Designing a minibinder against an IS21-like transposase

The target is the bacterial protein annotated as "Transposase for insertion sequence element IS21-like C-terminal domain-containing protein".

Target sequence: MRVHIDYHVEVDGHFYSVPYQLVKHQLEVRLTGQTVECFHANQRVASHLRSLHKGRHTTQTEHMPKSHREHAEWTPQRLIRWAEQTGPNTAGVIAYILGRRIHPQHGFRACLGILRLSKQHGEARLEAACQRALALGACSYKSLESILRQGLERLPLAQQNLPLLPDEHINLRGPGYYH

Starting binder: DNELFDIALKIIDEFEKKYGPGESFMFAFLKEMLQEEFEEYKKNGDYEELFKFFKFLLEFLYFFFEQ

The predicted pose of the binder on its target:
């Protein structure tokens, strides 16, 4: 088995990580019970539990280059930690948005837009708006912007006679920019 | 004038050179956001909003990469 540039080998339709230093080398793969074991120069260099999920990857972090390891988890976690500076409800909204997307790129733009609302309206107002958004199940940039523009974050959650959608657009930036 | 835009773009490029492998989509989004803010500034002349975005950009970059 030849190691791919992403430091994985394909075994039975599933991709398993190996130490990144072995990229472009040939490895011998052995299936033993419920394990996939990889050998280079007669030494075991990787061991994984066998997965039946075709087309998916199993990655051990110790196999990754240091630069990849430092960035592999930082974007979701760092956005959530930054949102925690505003408050737990803001962090909850960010975590919800990031957890829903197969393509994290689509979630990141919305999250950056929401965090920018903190600078535009203040942390206390954004946190209160996020509390309302979580309670109503309306965790999107558009909903939060509407809540803040209309001052709805100050109302008791039992009141729902105000529309969540804007009645008229104020052209600061198109609502589709943040999704 | 456009000096703030050029400074902001240079700063994004410097962070991308230093931290970029594995996070290039984040830097692409930041450049898109910067371009959109500058286009709005060209339309409405609202330098205060452009400067607020620049401050947000600096806070994001330093919090995420330099702390």
């Amino acid at each position: 088995m030849r190691v791919h540039i992403d430091y994985h080998v394909e075994v039975d339709g599933h991709f398993y990580s190996v130490p990144y230093q072995l990229v472009k080398h040939q490895l011998e793969v052995r299936l033993t019970g419920q394990t996939v074991e990889c050998f280079h120069a007669n030494q075991r260099v990787a061991s994984h539990l066998r997965s039946l999920h075709k087309g998916r990857h199993t990655t051990q972090t110790e196999h990754m280059p240091k630069s990849h390891r430092e960035h592999a988890e930082w974007t979701p976690q760092r956005l959530i930690r930054w949102a925690e500076q505003t408050g737990p409800n803001t962090a909850g909204v960010i975590a919800y948005i990031l957890g829903r997307r197969i393509h994290p790129q689509h979630g990141f733009r919305a999250c950056l837009g929401i965090l920018r609302l903190s600078k535009q309206h203040g942390e206390a107002r954004l946190e209160a708006a996020c509390q309302r958004a979580l309670a109503l199940g309306a965790c999107s940039y558009k909903s939060l912007e509407s809540i803040l523009r209309q001052g709805l974050e100050r109302l008791p959650l039992a009141q729902q006679n105000l529309p969540l959608l804007p009645d008229e657009h104020i052209n600061l930036r198109g609502p589709g920019y943040y999704h | 004038d456009n000096e703030l835009f050029d400074i902001a773009l240079k700063i994004i490029d410097e962070f991308e050179k230093k931290y970029g492998p594995g996070e290039s989509f984040m830097f692409a989004f930041l450049k898109e956001m910067l371009q959109e803010e500058f286009e709005e500034y060209k339309k409405n002349g609202d330098y205060e909003e452009l400067f607020k975005f620049f401050k947000f950009l600096l806070e994001f970059l330093y919090f995420f990469f330099e702390q």

The structures and the effect of every sequence change are inferred from computer predictions, not measured.

1. F29I/E37L is predicted to weaken binding relative to the starting design. In the starting binder's second helix, F29 rests against target Q105 and F108, while E37 forms salt bridges with target R116 and R173. The mutant gives up both an aromatic ring and a negative charge, and the model cannot place it reliably. Either change could be responsible, and the starting design remains the running best.

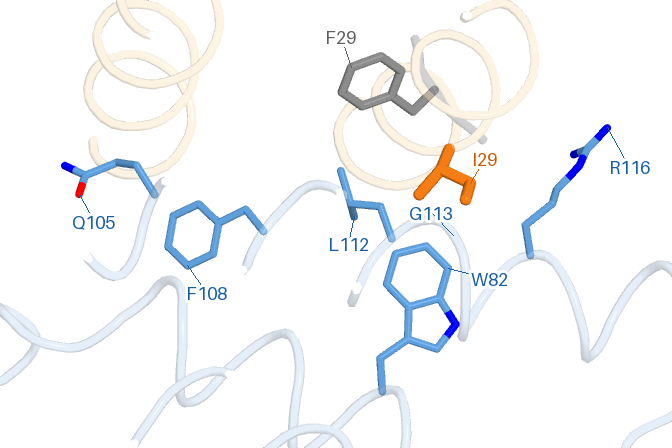
F29I near target Q105, F108 and L112, with the old side chain in gray, the new one in orange and target residues in blue. Throughout, dashed lines are the polar contacts of just the one model drawn; only those that persist from model to model count as bonds in the text.

2. E36G is disfavored by the calculation and is dropped. Binder E36, in helix 2, lies against target Y177. Glycine has no side chain to offer and also tends to destabilize helices. Either loss might matter, but the mutant's position on the target is too uncertain to tell.

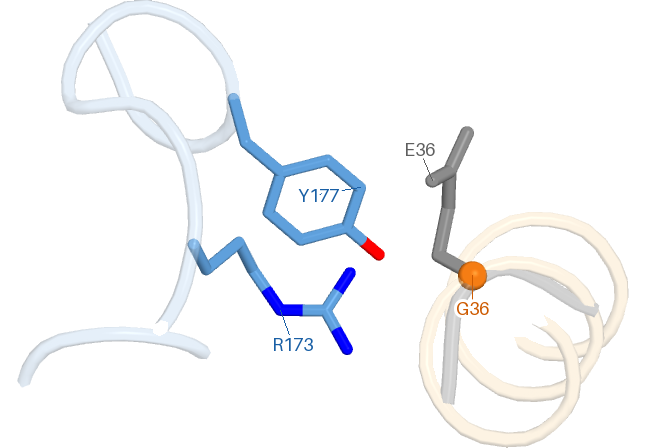
E36G laid onto the earlier design's pose, with target R173 and Y177.

3. For F25M, the predicted effect is neutral. Binder F25, in helix 2, touches target Q105, and methionine does the same. Elsewhere, binder M33 gains contact with target R109 and binder F60 with target L79, to no net benefit. A flexible nonpolar chain apparently serves as well as the phenyl ring, and the running best stands.

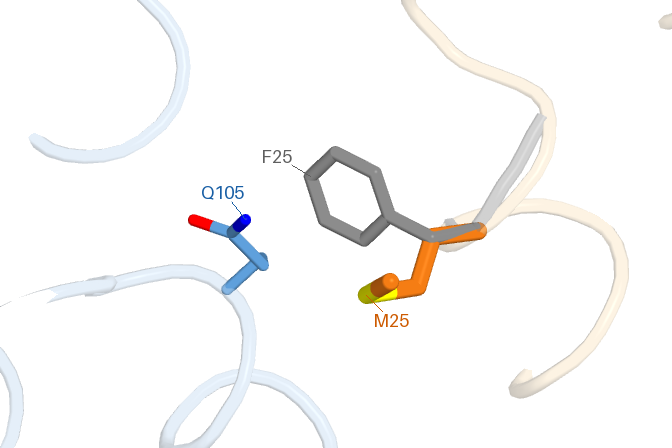
F25M beside target Q105, with the old binder laid onto the new pose.

4. E32N leaves predicted binding about the same and is not kept. Binder E32, in helix 2, forms a salt bridge with target R109. The shorter, uncharged asparagine finds no lasting partner, and the binder shifts on the target. This particular salt bridge therefore seems dispensable.

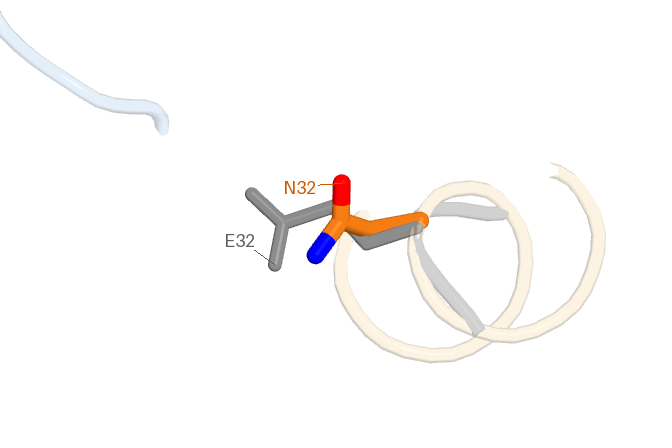
E32N with the old binder laid onto the new pose and no target residue near enough to draw.

5. F25W is predicted to strengthen binding. Where phenylalanine reaches only target Q105, tryptophan also meets target H68 and F108, and binder F64 picks up target T75. The larger ring system probably covers surface that neither phenylalanine nor methionine spans. This mutant becomes the running best.

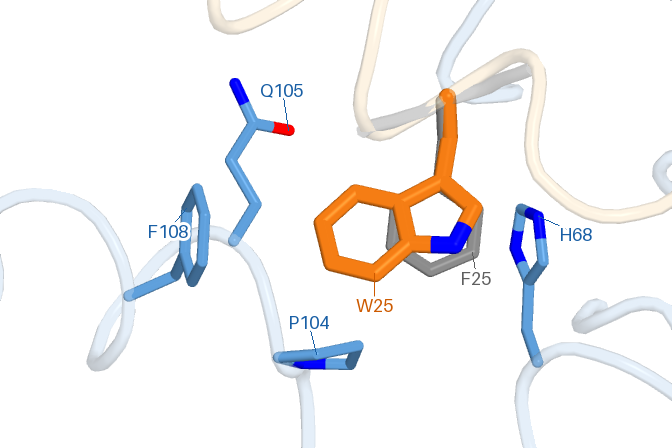
F25W among target H68, Q105 and F108, with the old binder laid onto the new pose.

6. The calculation is indifferent to F53W. Binder position 53, in helix 3, leans on target R116 with either ring. The binder shifts, and its W25 loses contact with target H68. The extra bulk finds no new partner here, and F53 stays.

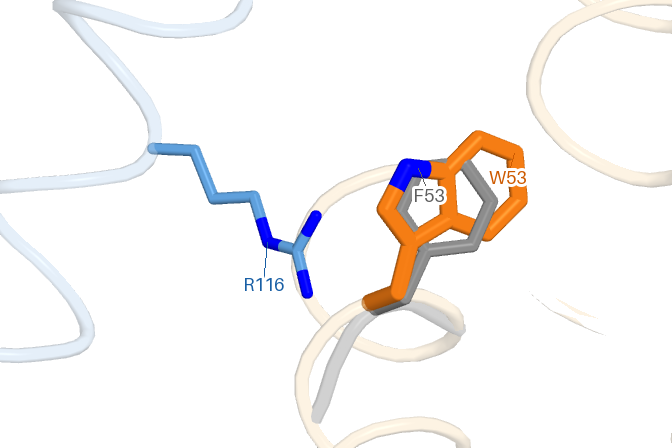
F53W beside target R116, with the old binder laid onto the new pose.

7. E49R makes no appreciable difference to predicted binding. Binder E49, in helix 3, hydrogen-bonds to target Q120, whereas arginine gives up that bond and brings a positive charge near target R116. Binder W25 trades target H68 for T75, and binder F64 gains target W74. These adjustments may offset the repulsion, or position 49 may simply matter little. The change is not carried forward.

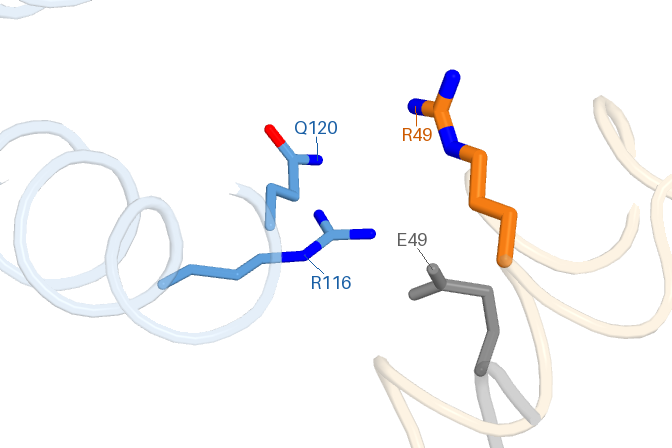
E49R with target R116 and Q120.

8. For E36Q/F56W, the predicted effect is strongly negative. In the running best, binder E36 forms a salt bridge with target R109, and binder F56, in helix 3, nestles among target W82, L112, L115, R116 and K119. Glutamine removes the charge, and tryptophan may be too large for such an enclosed site. No dependable model of the complex emerges, and the two changes cannot be judged separately. Both are discarded.

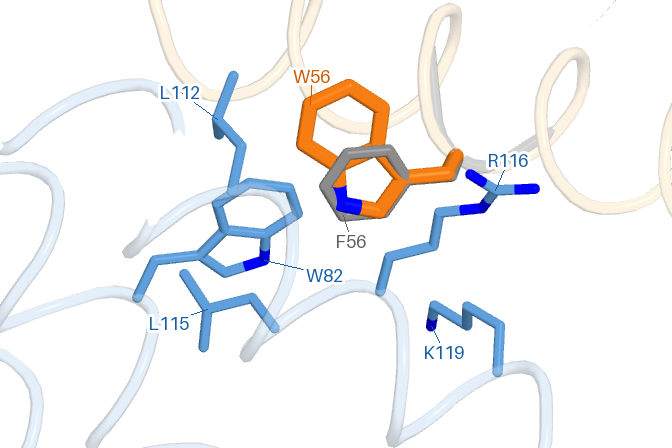
F56W laid onto the earlier design's pose, among target W82, L112, L115, R116 and K119.

9. M26F is predicted to weaken binding, so methionine stays. Binder M26, in helix 2, sits against target F108. Pairing two aromatic rings might seem attractive, yet the mutant has no well-defined placement on the target. One plausible reading is that this spot needs a chain that can bend to fit, which a rigid ring cannot.

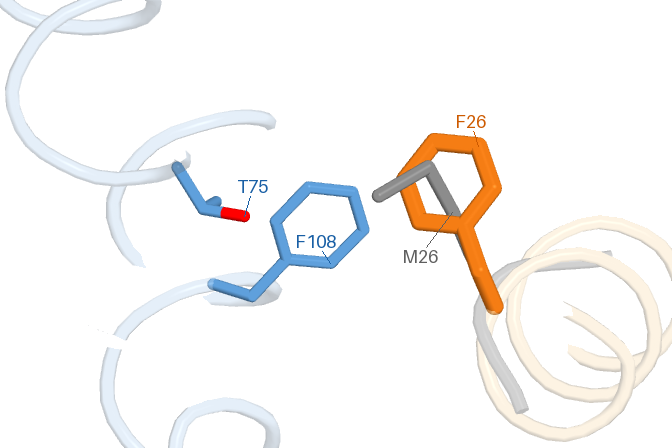
M26F laid onto the earlier design's pose, near target T75 and F108.

10. A28L is neither favored nor disfavored by the calculation. Binder A28, in helix 2, only grazes target I5, and leucine makes no consistent contact with the target. Binder F63 gains target R81 and binder F64 gains target W74, without changing the outcome. Added nonpolar surface seems of little use where it has no partner, and the running best is unchanged.

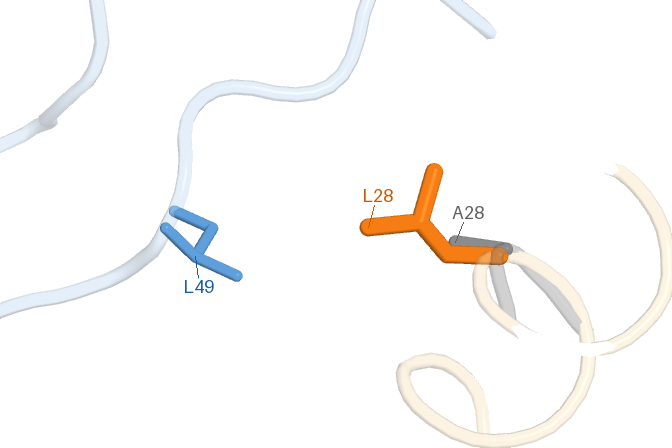
A28L with target L49, the old binder laid onto the new pose.

11. E37M/F53W is heavily disfavored by the calculation and is set aside. Both binder positions address target R116, E37 through a salt bridge and F53 through nonpolar contact, and the mutant cannot be positioned with any certainty. Since F53W alone is neutral in this same background, suspicion falls on E37M, by itself or in combination. Methionine cannot replace the charge that pairs with the arginine.

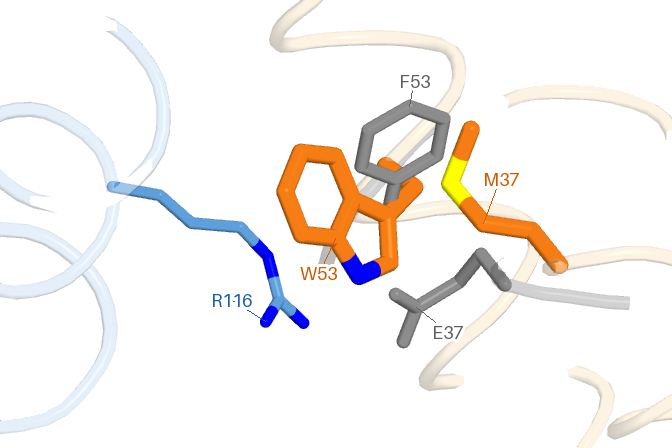
E37M/F53W with target R116.

12. The predicted effect of E23L is positive. Binder E23, in the loop before helix 2, merely brushes target H71, while leucine settles against it. Binder F63 also gains target R81, although binder W25 loses target H68. The benefit may come from the closer contact or from removing an acid that has no charged partner. The running best now carries E23L/F25W.

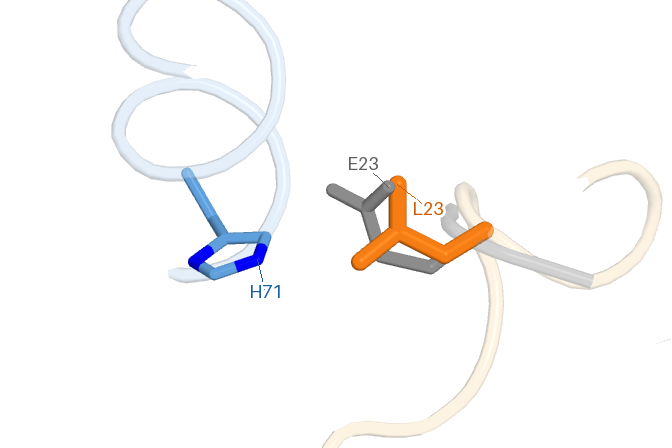
E23L beside target H71, with the old binder laid onto the new pose.

13. E59K is predicted to weaken binding and is not retained. Binder E59, in helix 3, forms a salt bridge with target K119. Lysine loses that pairing and keeps only a glancing contact with target W82. Replacing an attraction with a like charge is the likely cause, so this position appears more sensitive to charge reversal than position 49.

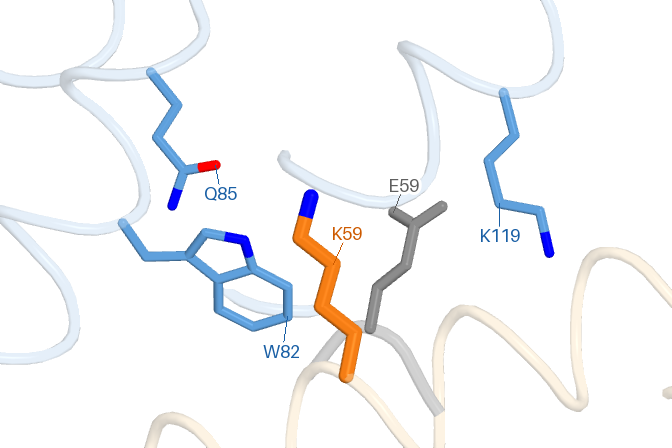
E59K with target W82, Q85 and K119.

14. The calculation disfavors G22F/E37Y. The backbone of binder G22, in the loop, hydrogen-bonds to target Y7, whereas phenylalanine lies against target M64 and H68. At binder position 37, tyrosine replaces the close contact and salt bridge with target R116 by faint contacts with R116 and Q120. Binder L23 also loses target H71. The result fits a need for E37, although losing a flexible loop glycine could contribute. Neither change is kept.

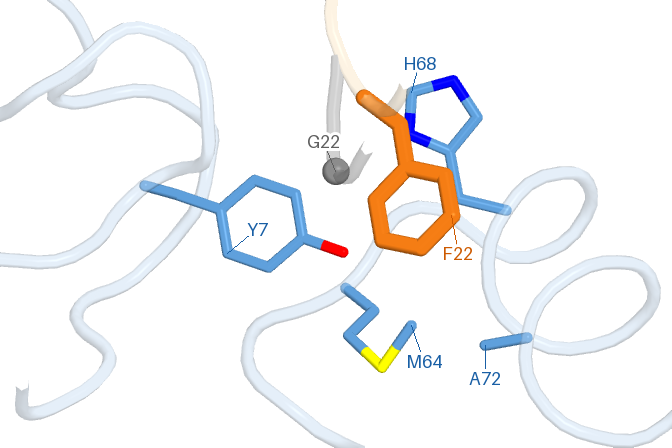
G22F with target Y7, M64, H68 and A72.

15. F64Y is favored by the calculation. Binder F64, near the end of helix 3, contacts target H71, T75, R78 and L79, with a backbone hydrogen bond to R78. Tyrosine keeps that bond, lies against target W74 and R78, and adds hydrogen bonds to target T75, including its backbone. The new hydroxyl probably anchors the ring at this partly polar site. Binder L30, M33 and F60 also gain contacts with target F108, R109 and L79, respectively, while binder L23 leaves target H71. The running best becomes E23L/F25W/F64Y.

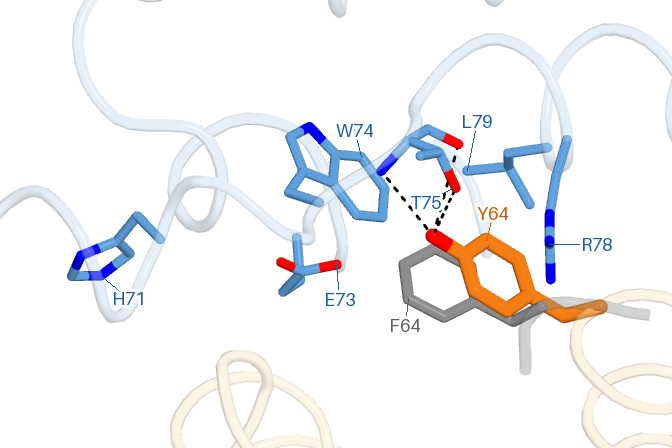
F64Y among target H71, W74, T75, R78 and L79.

16. With L23R, predicted binding is essentially unchanged. Binder L23 now rests on target E73 and W74. Arginine stays against E73, adding a salt bridge and a hydrogen bond to its backbone. Binder F29 gains target R109 and L112, but binder L30 and M33 lose their recently acquired contacts. Position 23 thus need not be hydrophobic, and what leucine and arginine share may be the absence of a negative charge near target E73. Leucine is retained.

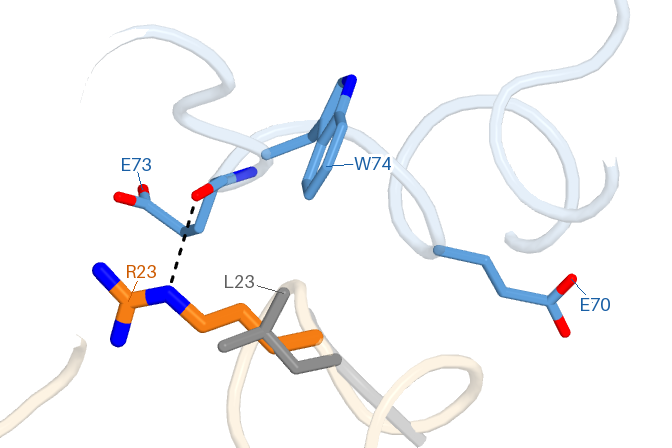
L23R with target E70, E73 and W74.

17. For F63Y, the predicted effect is negative. Binder F63, in helix 3, contacts target R81, W82 and Q85. Tyrosine keeps W82 and Q85 but loses R81, and new contacts from binder L23 to target A72 and binder F29 to target R109 do not compensate. Unlike the hydroxyl at position 64, this one finds no hydrogen bond on the target, so it may shed water without any return. F63 stays.

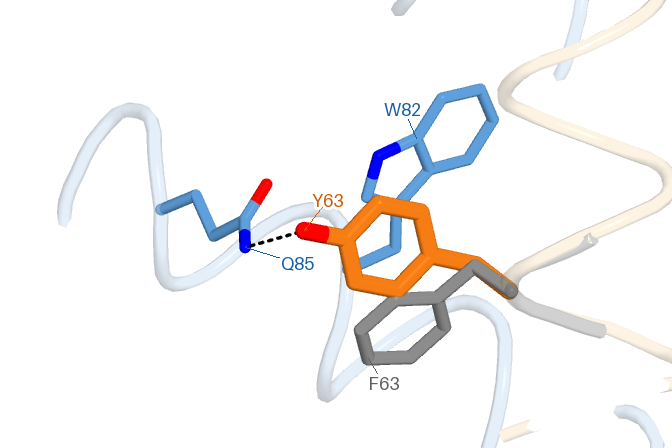
F63Y beside target W82 and Q85, with the old binder laid onto the new pose.

18. F29I/F53L is predicted to strengthen binding. Binder I29 keeps the contact that phenylalanine has with target F108 and exchanges target Q105 for R109, while binder L53 still lies against target R116. Smaller aliphatic chains may let the helices seat more comfortably, but neither change is tested alone. The presence of F29I here points toward E37L as the problem in the first mutant, although the backgrounds differ. Both changes join the running best.

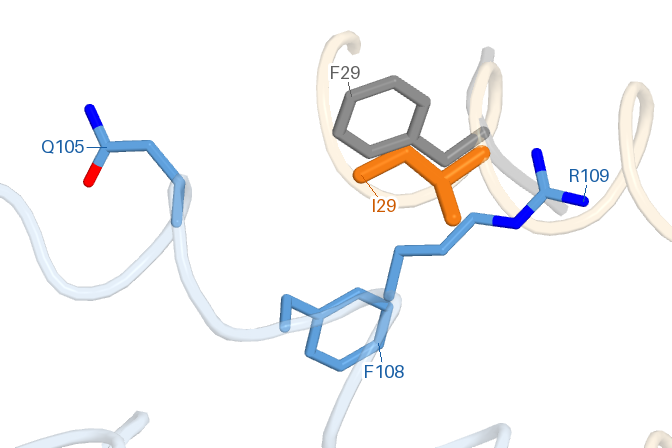
F29I with target Q105, F108 and R109, the old binder laid onto the new pose.

The best design overall is E23L/F25W/F29I/F53L/F64Y. The calculation favors it strongly over the starting design and models its interface with confidence.

Final binder: DNELFDIALKIIDEFEKKYGPGLSWMFAILKEMLQEEFEEYKKNGDYEELFKLFKFLLEFLYFYFEQ

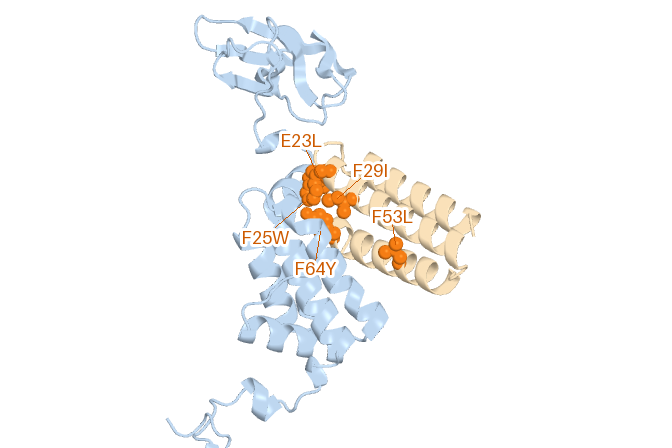
The whole final complex, with the target in pale blue, the binder in pale orange and the side chains that differ from the start as orange spheres.

For this target, the predictions favor a nonpolar binder face over target W82, F108, L112 and L115. Binder helix 2 supplies W25, M26, I29, L30 and M33, and helix 3 supplies F56, F60 and F63. Side-chain size matters position by position: a broad tryptophan is favored at 25, flexible methionine over phenylalanine at 26, and the smaller isoleucine and leucine as a pair at 29 and 53. At 64, the preference is for a tyrosine that can hydrogen-bond to target T75. Near target H71 and E73, loop position 23 does better with leucine than glutamate, and arginine does about as well as leucine.

Around this core, the predictions favor acids facing the target's basic residues: binder E59 with target K119, E37 with R116 and, less certainly, E36 with R109. The evidence for E37 is consistent but comes entirely from double mutants. Binder positions 28, 32 and 49 tolerate the substitutions tried.

The calculation argues against glycine at binder position 36, phenylalanine at 26, lysine at 59 and tyrosine at 63. It also suggests avoiding uncharged replacements for E37 and treating tryptophan at 56 and phenylalanine at 22 with caution, since each appears only in a disfavored pair.